Engineer: The target is a DUF2442 domain-containing protein from Bacillales, possibly just one domain of it. How does this 92-residue minibinder sit on it?

Target: MYSFKSAVGQMLIYFDKTFGQYALKIGDTVYEHHHSAESAADNVYMHSTGCYNWDSLEGVVETPSELSAWERL

Starting design: RRRRSRRELRRAIREILEPYIADFMNTMNNIMRHAEQELSQALAAAEHHHHHHHSHAILLRALKRILNRAKLRFKRLIKRYKRAMMREIERA

Predicted starting complex, target first:
Amino acid sequence: MYSFKSAVGQMLIYFDKTFGQYALKIGDTVYEHHHSAESAADNVYMHSTGCYNWDSLEGVVETPSELSAWERL
Amino acid sequence: RRRRSRRELRRAIREILEPYIADFMNTMNNIMRHAEQELSQALAAAEHHHHHHHSHAILLRALKRILNRAKLRFKRLIKRYKRAMMREIERA
């Protein structure tokens, strides 16, 4: 499980057994499922997650550039 | 299970790439939906100022910024997935 405390809430990337994929959760909402955790982290960095409040912060906030910069839980 | 025919090789490559293509398509949809939401908000703001007139230049600039950001996001997405898929083919 990977964690990033962002300006719009805690982000979690974890394996979701129900979907058989990696979920991206922002605050209380799951926004995406990816075949890999790296793909989820890339979408966060690109501000292309489907979370409007986060995606609107491109160029405003610092963001981990890759999954390895996330906190591993 | 050998790569002995071109048909079998194409099938194997497609199966390796399918999760990457699915992730690519989902992300493309996120970029489009975000641009749609930004456009909707810009149009609503322009309608709010309708009685004040002359919001066309402001709206036009907003629309250009929104579409240019979406275009740049698409360019980054394509570059990332092209590189990732080529890496997977090399590994196969």

Analyst: All structures and binding effects here are computed, not measured. The binder uses two helices. Helix 1 runs from the target's His35, past its Ser48 to Gly50 loop, to its Tyr52. Helix 2 offers arginines to the target's acidic Asp42 and Glu58.

Engineer: What happens with the binder edits His34 to Asn and Tyr81 to Lys?

Analyst: Predicted affinity is higher, and both enter the current lead. His34 packed against the target's Tyr52, Asp55 and Ser56, whereas the smaller Asn hydrogen-bonds to Asp55 and the His47 backbone. Lys81 keeps tyrosine's hydrogen bond to the target's Ser39. The new bonds may explain the gain, but neither edit is isolated.

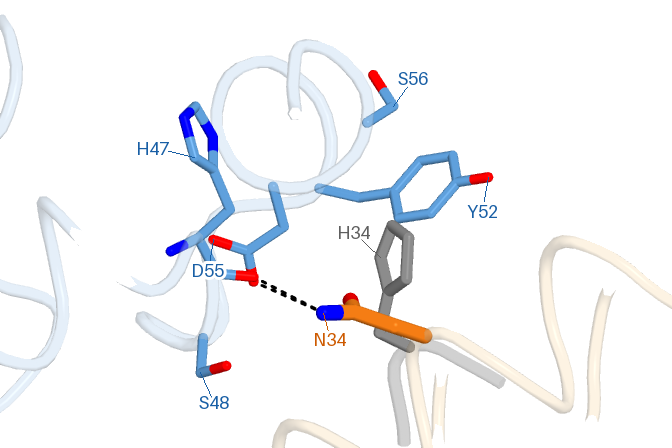
His34 to Asn near the target's His47, Tyr52 and Asp55, with old side chains gray, new ones orange and target residues blue. Dashes in these pictures mark polar contacts in a single prediction; the text counts only contacts that most of the models share.

Engineer: What about Tyr20 to Leu with Asn30 to Leu, in helix 1?

Analyst: That is a much poorer predicted binder. Leu20 still touches the target's His35. Leu30 still lies against the target's loop, but cannot make asparagine's hydrogen bonds to Glu32 and the Ser48 backbone, a plausible cost.

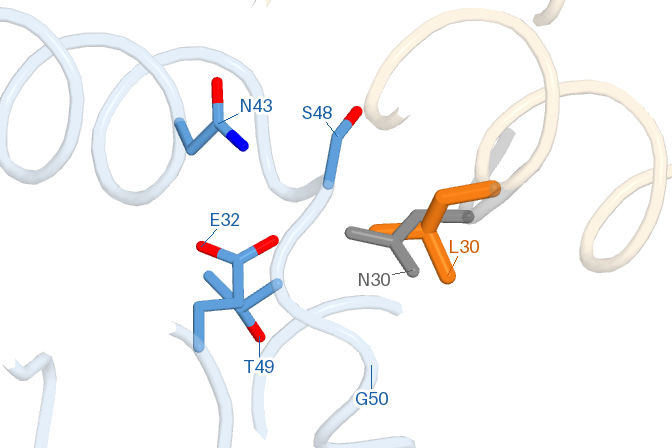
Asn30 to Leu beside the target's Glu32 and Ser48.

Engineer: And Asn30 to Phe with Arg80 to Val?

Analyst: Far inferior by the score, with no reliable placement of the binder. The pair removes Asn30's polar group and the charge that Arg80 paired with the target's Asp42. Either could matter.

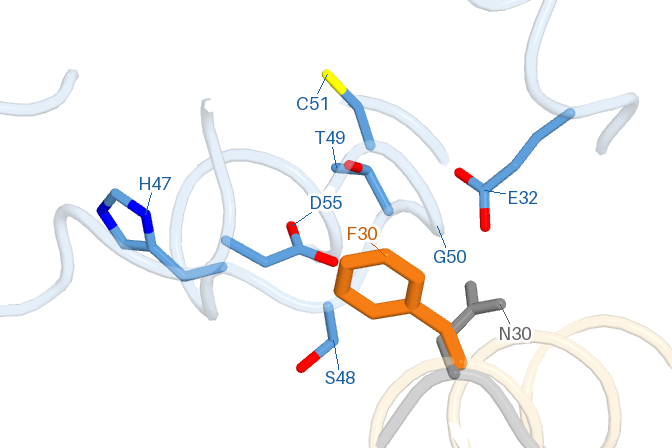
Asn30 to Phe, laid onto the earlier pose, near the target's Glu32 and Ser48.

Engineer: How do Pro19 to Leu and Arg73 to Tyr fare?

Analyst: They are predicted to diminish binding. Leu19 touches the target's His35 as proline did. Tyr73 merely rests against the target's Glu58, giving up a salt bridge there and a hydrogen bond to the Asp55 backbone. That acidic patch probably prefers a positive charge.

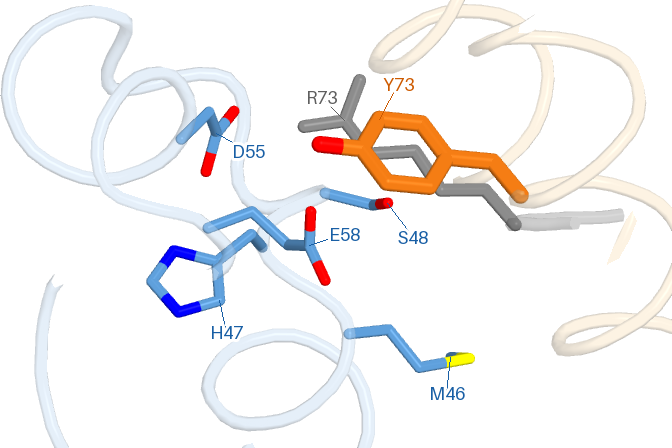
Arg73 to Tyr by the target's Asp55 and Glu58.

Engineer: Suppose Arg73 goes to Phe and Arg76 to Val, both in helix 2.

Analyst: Predicted affinity is much lower, and the binder's position becomes uncertain. Both arginines formed salt bridges with the target's Glu58, which neither hydrophobic replacement can do.

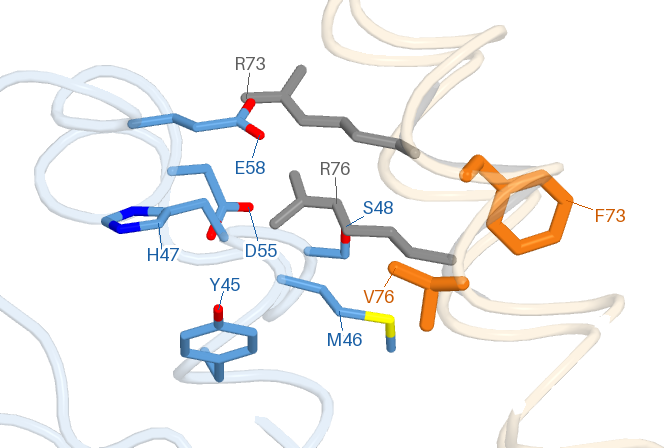
Arg73 to Phe and Arg76 to Val, laid onto the earlier pose, near the target's Met46 and Glu58.

Engineer: What does Tyr20 to Leu do alongside Arg73 to Met?

Analyst: It makes a poorer predicted binder. Leu20 only grazes the target's His35. Met73, long but uncharged, loses arginine's bonds and just brushes the target's Met46 to Ser48. Charge may again be the issue, though the edits share the result.

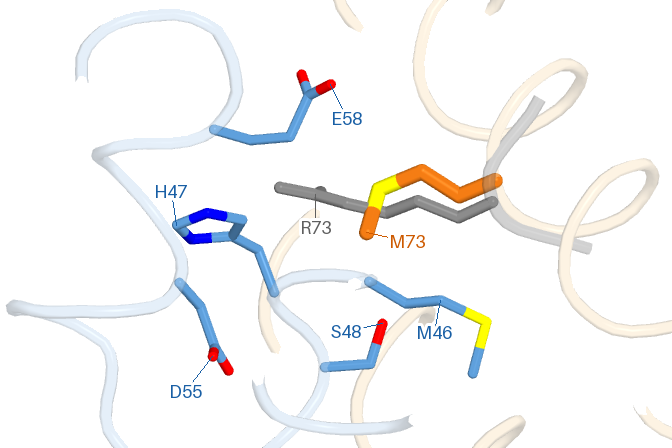
Arg73 to Met near the target's Met46, Ser48 and Glu58.

Engineer: Is anything different with Arg80 to Lys alone?

Analyst: Predicted affinity is about the same, so Arg stays. Lysine keeps the salt bridge to the target's Asp42 while dropping contacts with Tyr45 and the Ser65 backbone. Those look dispensable when the charge remains.

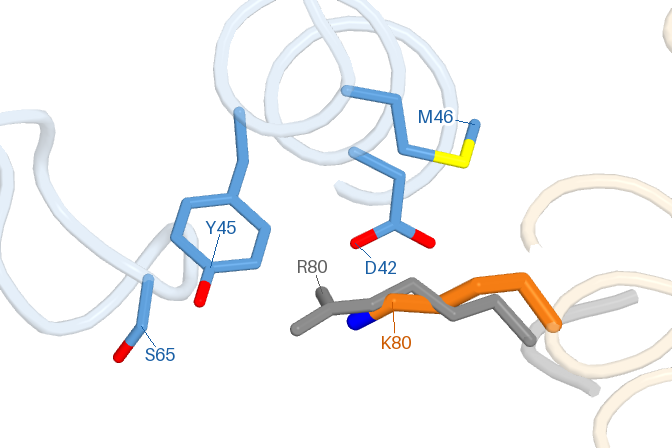
Arg80 to Lys with the target's Asp42, Tyr45 and Ser65.

Engineer: Where do Asn34 to Gln and Leu77 to Ile leave us?

Analyst: With a far poorer predicted binder and no trustworthy pose. Gln's extra carbon might misplace the amide that bonded to the target's His47 and Asp55. Ile branches nearer the backbone and might fit worse against the target's Met46. This step cannot separate them.

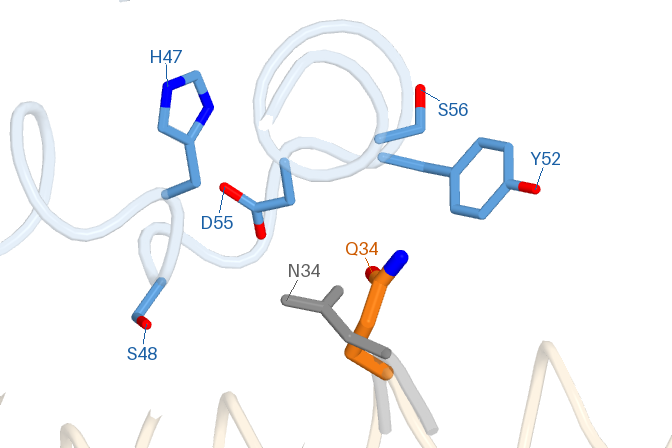
Asn34 to Gln near the target's His47 and Asp55.

Engineer: What comes of Gln41 to Glu, in helix 1?

Analyst: It is predicted to boost binding and joins the current lead. Glu keeps the hydrogen bond to the target's Tyr52 and adds packing, perhaps because a carboxylate is a stronger acceptor for the tyrosine hydroxyl. The binder's Asn26 also gains a hydrogen bond to the target's Glu32.

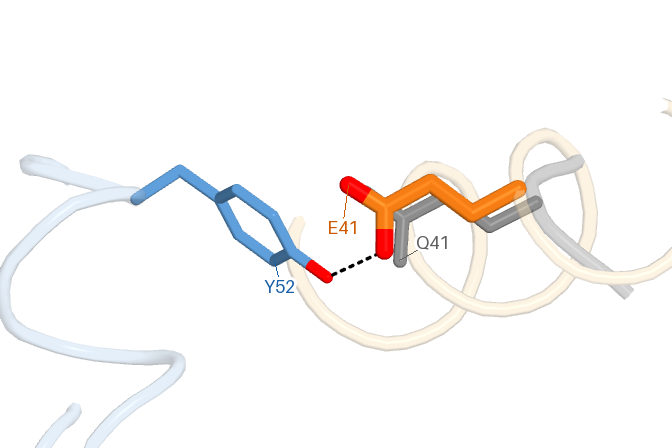
Gln41 to Glu beside the target's Tyr52.

Engineer: How about Leu77 to Gly, in helix 2?

Analyst: Predicted affinity is far lower. Leucine packed against the target's Met46, which glycine hardly reaches. Glycine may also destabilize the helix.

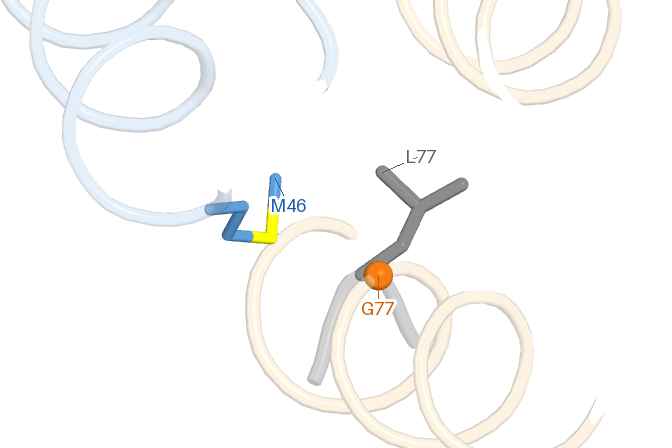
Leu77 to Gly opposite the target's Met46.

Engineer: And Leu77 to Phe?

Analyst: That is much inferior by the score. Despite its size, the ring scarcely meets the target's Met46, and the binder's Asp23 and Thr27 lose contacts too. The site seems to need leucine's shape more than bulk.

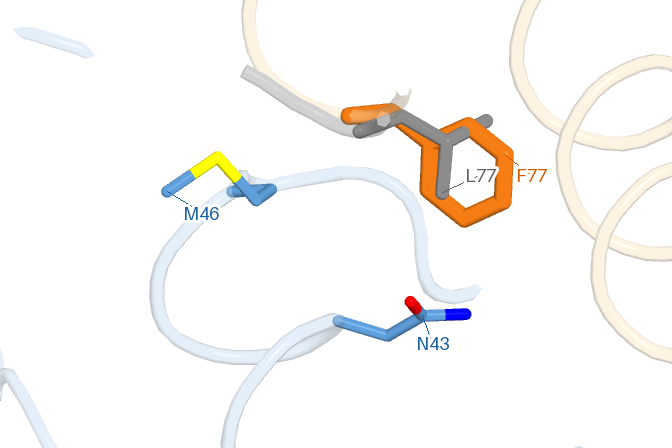
Leu77 to Phe by the target's Asn43 and Met46.

Engineer: What follows from Tyr20 to Trp with Arg87 to Lys?

Analyst: A poorer predicted binder. Tyr20 leaned on the target's His35, and Arg87 formed a salt bridge with the target's Glu38. Neither replacement holds a lasting contact, even though lysine keeps the charge.

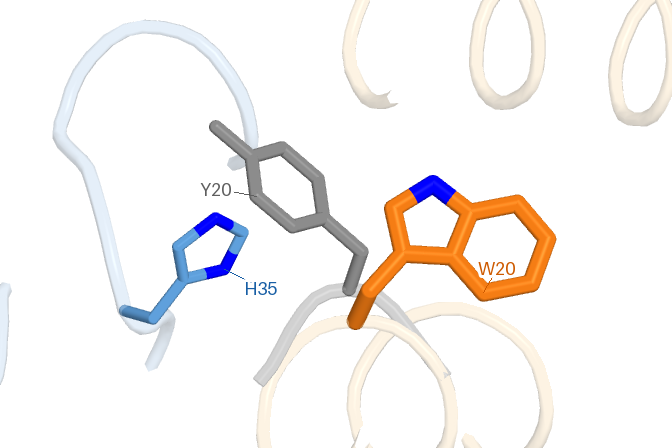
Tyr20 to Trp near the target's His35.

Engineer: Does Arg76 to Phe change things?

Analyst: The score is essentially level, and Arg is retained. Phe gives up the salt bridge to the target's Glu58 but packs on Tyr45 as well as Met46, which may compensate.

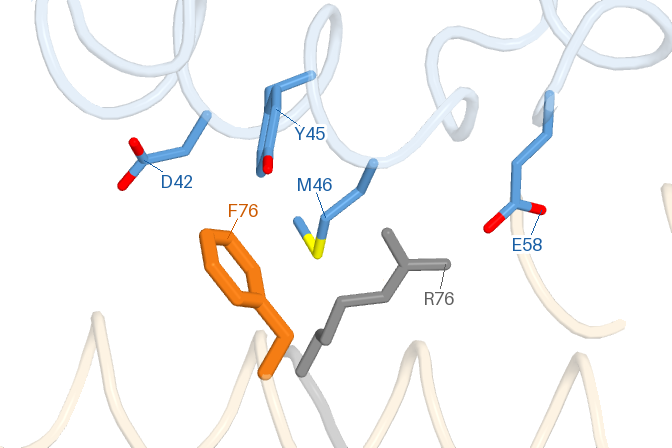
Arg76 to Phe among the target's Tyr45, Met46 and Glu58.

Engineer: Take Pro19 to Ala with Glu38 to Asp, both in helix 1.

Analyst: This is superior by the score and becomes the current lead. Glu38 only packed on the target's Tyr52, while the shorter Asp also hydrogen-bonds to it. Ala19 keeps the contact with the target's His35 and generally suits a helix better than proline. The binder's Asp23 shifts its bonding from the target's His35 to His34, and Lys81 gains a bond to the target's Asn43. Either edit could be responsible.

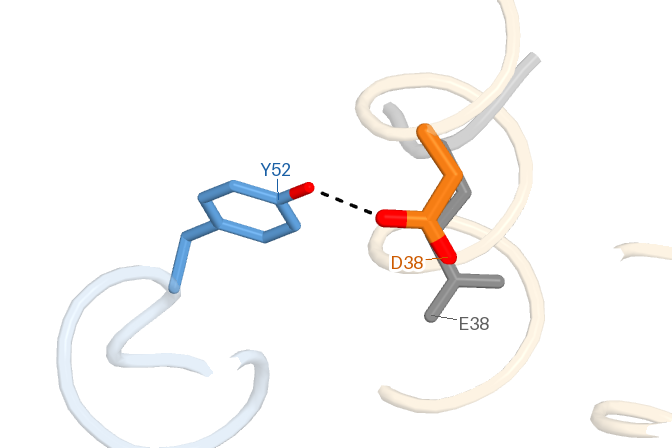
Glu38 to Asp beside the target's Tyr52.

Engineer: What if Asp38 then goes to Phe?

Analyst: That is predicted to diminish binding greatly. The hydrogen bond to the target's Tyr52 disappears and the two rings hardly meet, suggesting that this spot favors a polar partner.

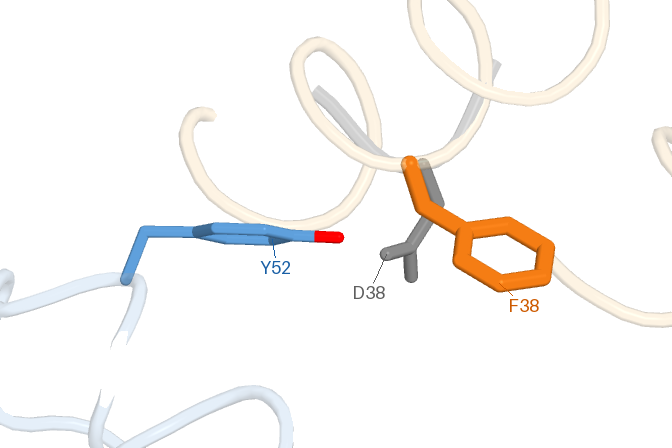
Asp38 to Phe near the target's Tyr52.

Engineer: How do Tyr20 to Asn and Asn26 to Gln compare?

Analyst: Predicted binding is roughly unchanged, so neither is kept. Asn20 has little contact with the target's His35. Gln26 trades a hydrogen bond to the target's Glu32 for packing there and a bond to the His33 backbone. Gains and losses may cancel.

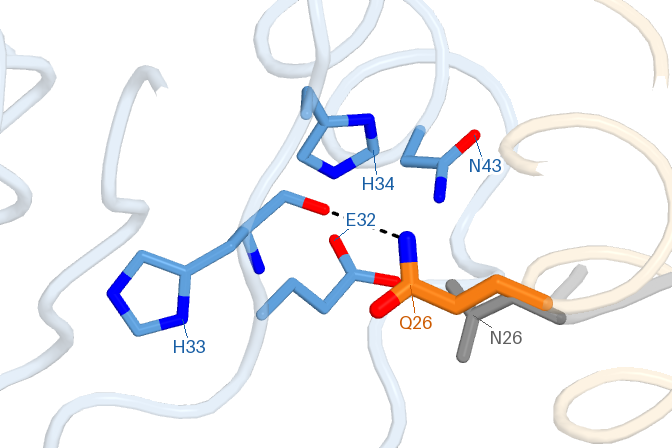
Asn26 to Gln by the target's Glu32 and His33.

Engineer: What is the effect of Asn30 to Asp?

Analyst: Predicted affinity is much lower, with no dependable pose. Asp has nearly the same shape but lacks the amide's hydrogen-bond donor, and would put a negative charge beside the target's Glu32. Repulsion is a likely cause.

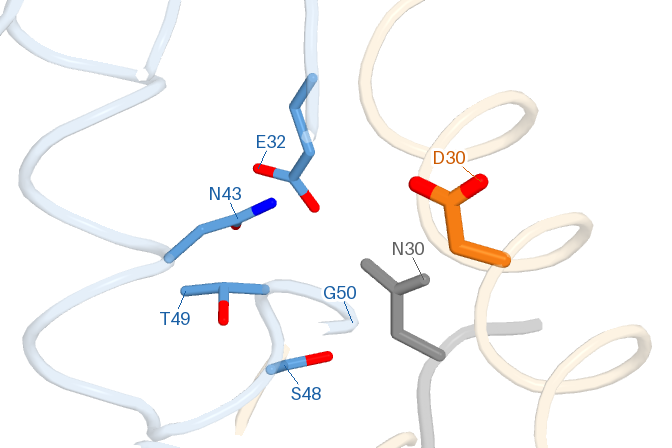
Asn30 to Asp next to the target's Glu32 and Ser48.

Engineer: And Asn30 to Phe by itself?

Analyst: It is inferior by the score, though less so than Asp. The ring covers the target's Glu32 and the Ser48 to Gly50 loop, but loses both hydrogen bonds. Packing apparently replaces them only in part.

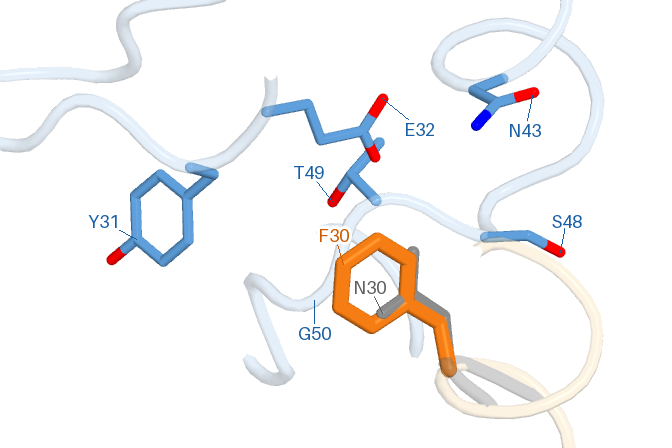
Asn30 to Phe with the target's Glu32, Ser48, Thr49 and Gly50.

Engineer: What about Arg69 to Gln, in helix 2?

Analyst: It is about as good a predicted binder, and the current lead stands. The salt bridge to the target's Glu58 goes, perhaps cheaply because the binder's Arg73 and Arg76 also pair with that residue.

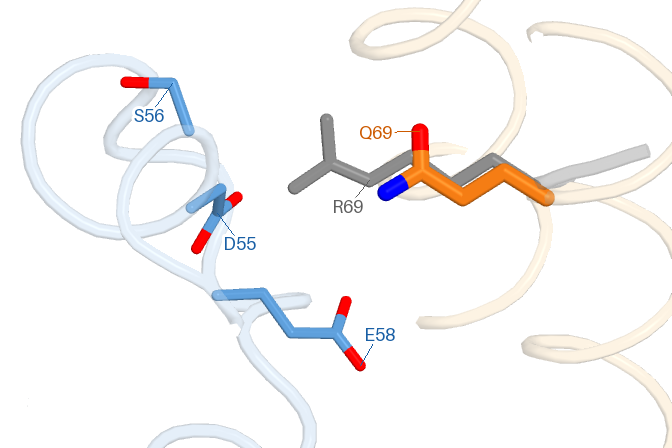
Arg69 to Gln near the target's Glu58.

Engineer: Which design is best overall?

Analyst: The one carrying Pro19 to Ala, His34 to Asn, Glu38 to Asp, Gln41 to Glu and Tyr81 to Lys. It is far superior to the start by the score, with a confidently predicted interface.

Final design: RRRRSRRELRRAIREILEAYIADFMNTMNNIMRNAEQDLSEALAAAEHHHHHHHSHAILLRALKRILNRAKLRFKRLIKRKKRAMMREIERA

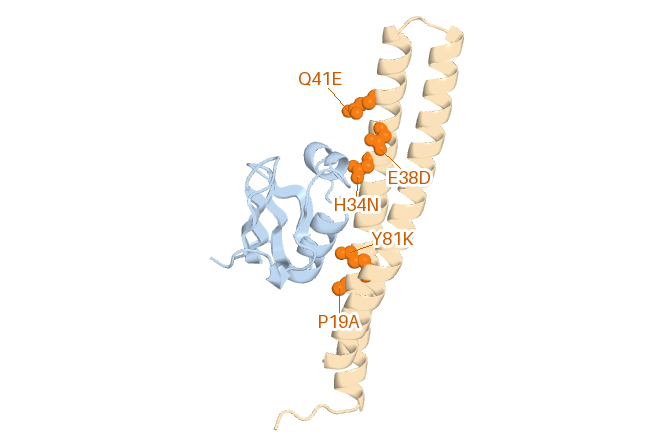
The final complex, with the target pale blue, the binder pale orange and side chains that differ from the start as orange spheres.

Engineer: So what does this target want from a binder?

Analyst: On helix 1, the predictions favor compact polar side chains: Asn30 bonding to the target's Glu32 and Ser48, Asn34 bonding to its His47 and Asp55, and acids at binder positions 38 and 41 for its Tyr52. On helix 2, they favor Leu77 against the target's Met46, with positive charges at 73 for its Glu58 and at 80, Arg or Lys, for its Asp42. Lys81 bonds to the target's Ser39 and Asn43. The evidence for binder positions 34, 73 and 81 comes only from paired edits.

The binder's Arg69 and Arg76 each tolerate the neutral replacement tried alone. The predictions argue against an acid or hydrophobe at binder position 30, Phe at 38, Gly or Phe at 77, and making 73 and 76 hydrophobic together.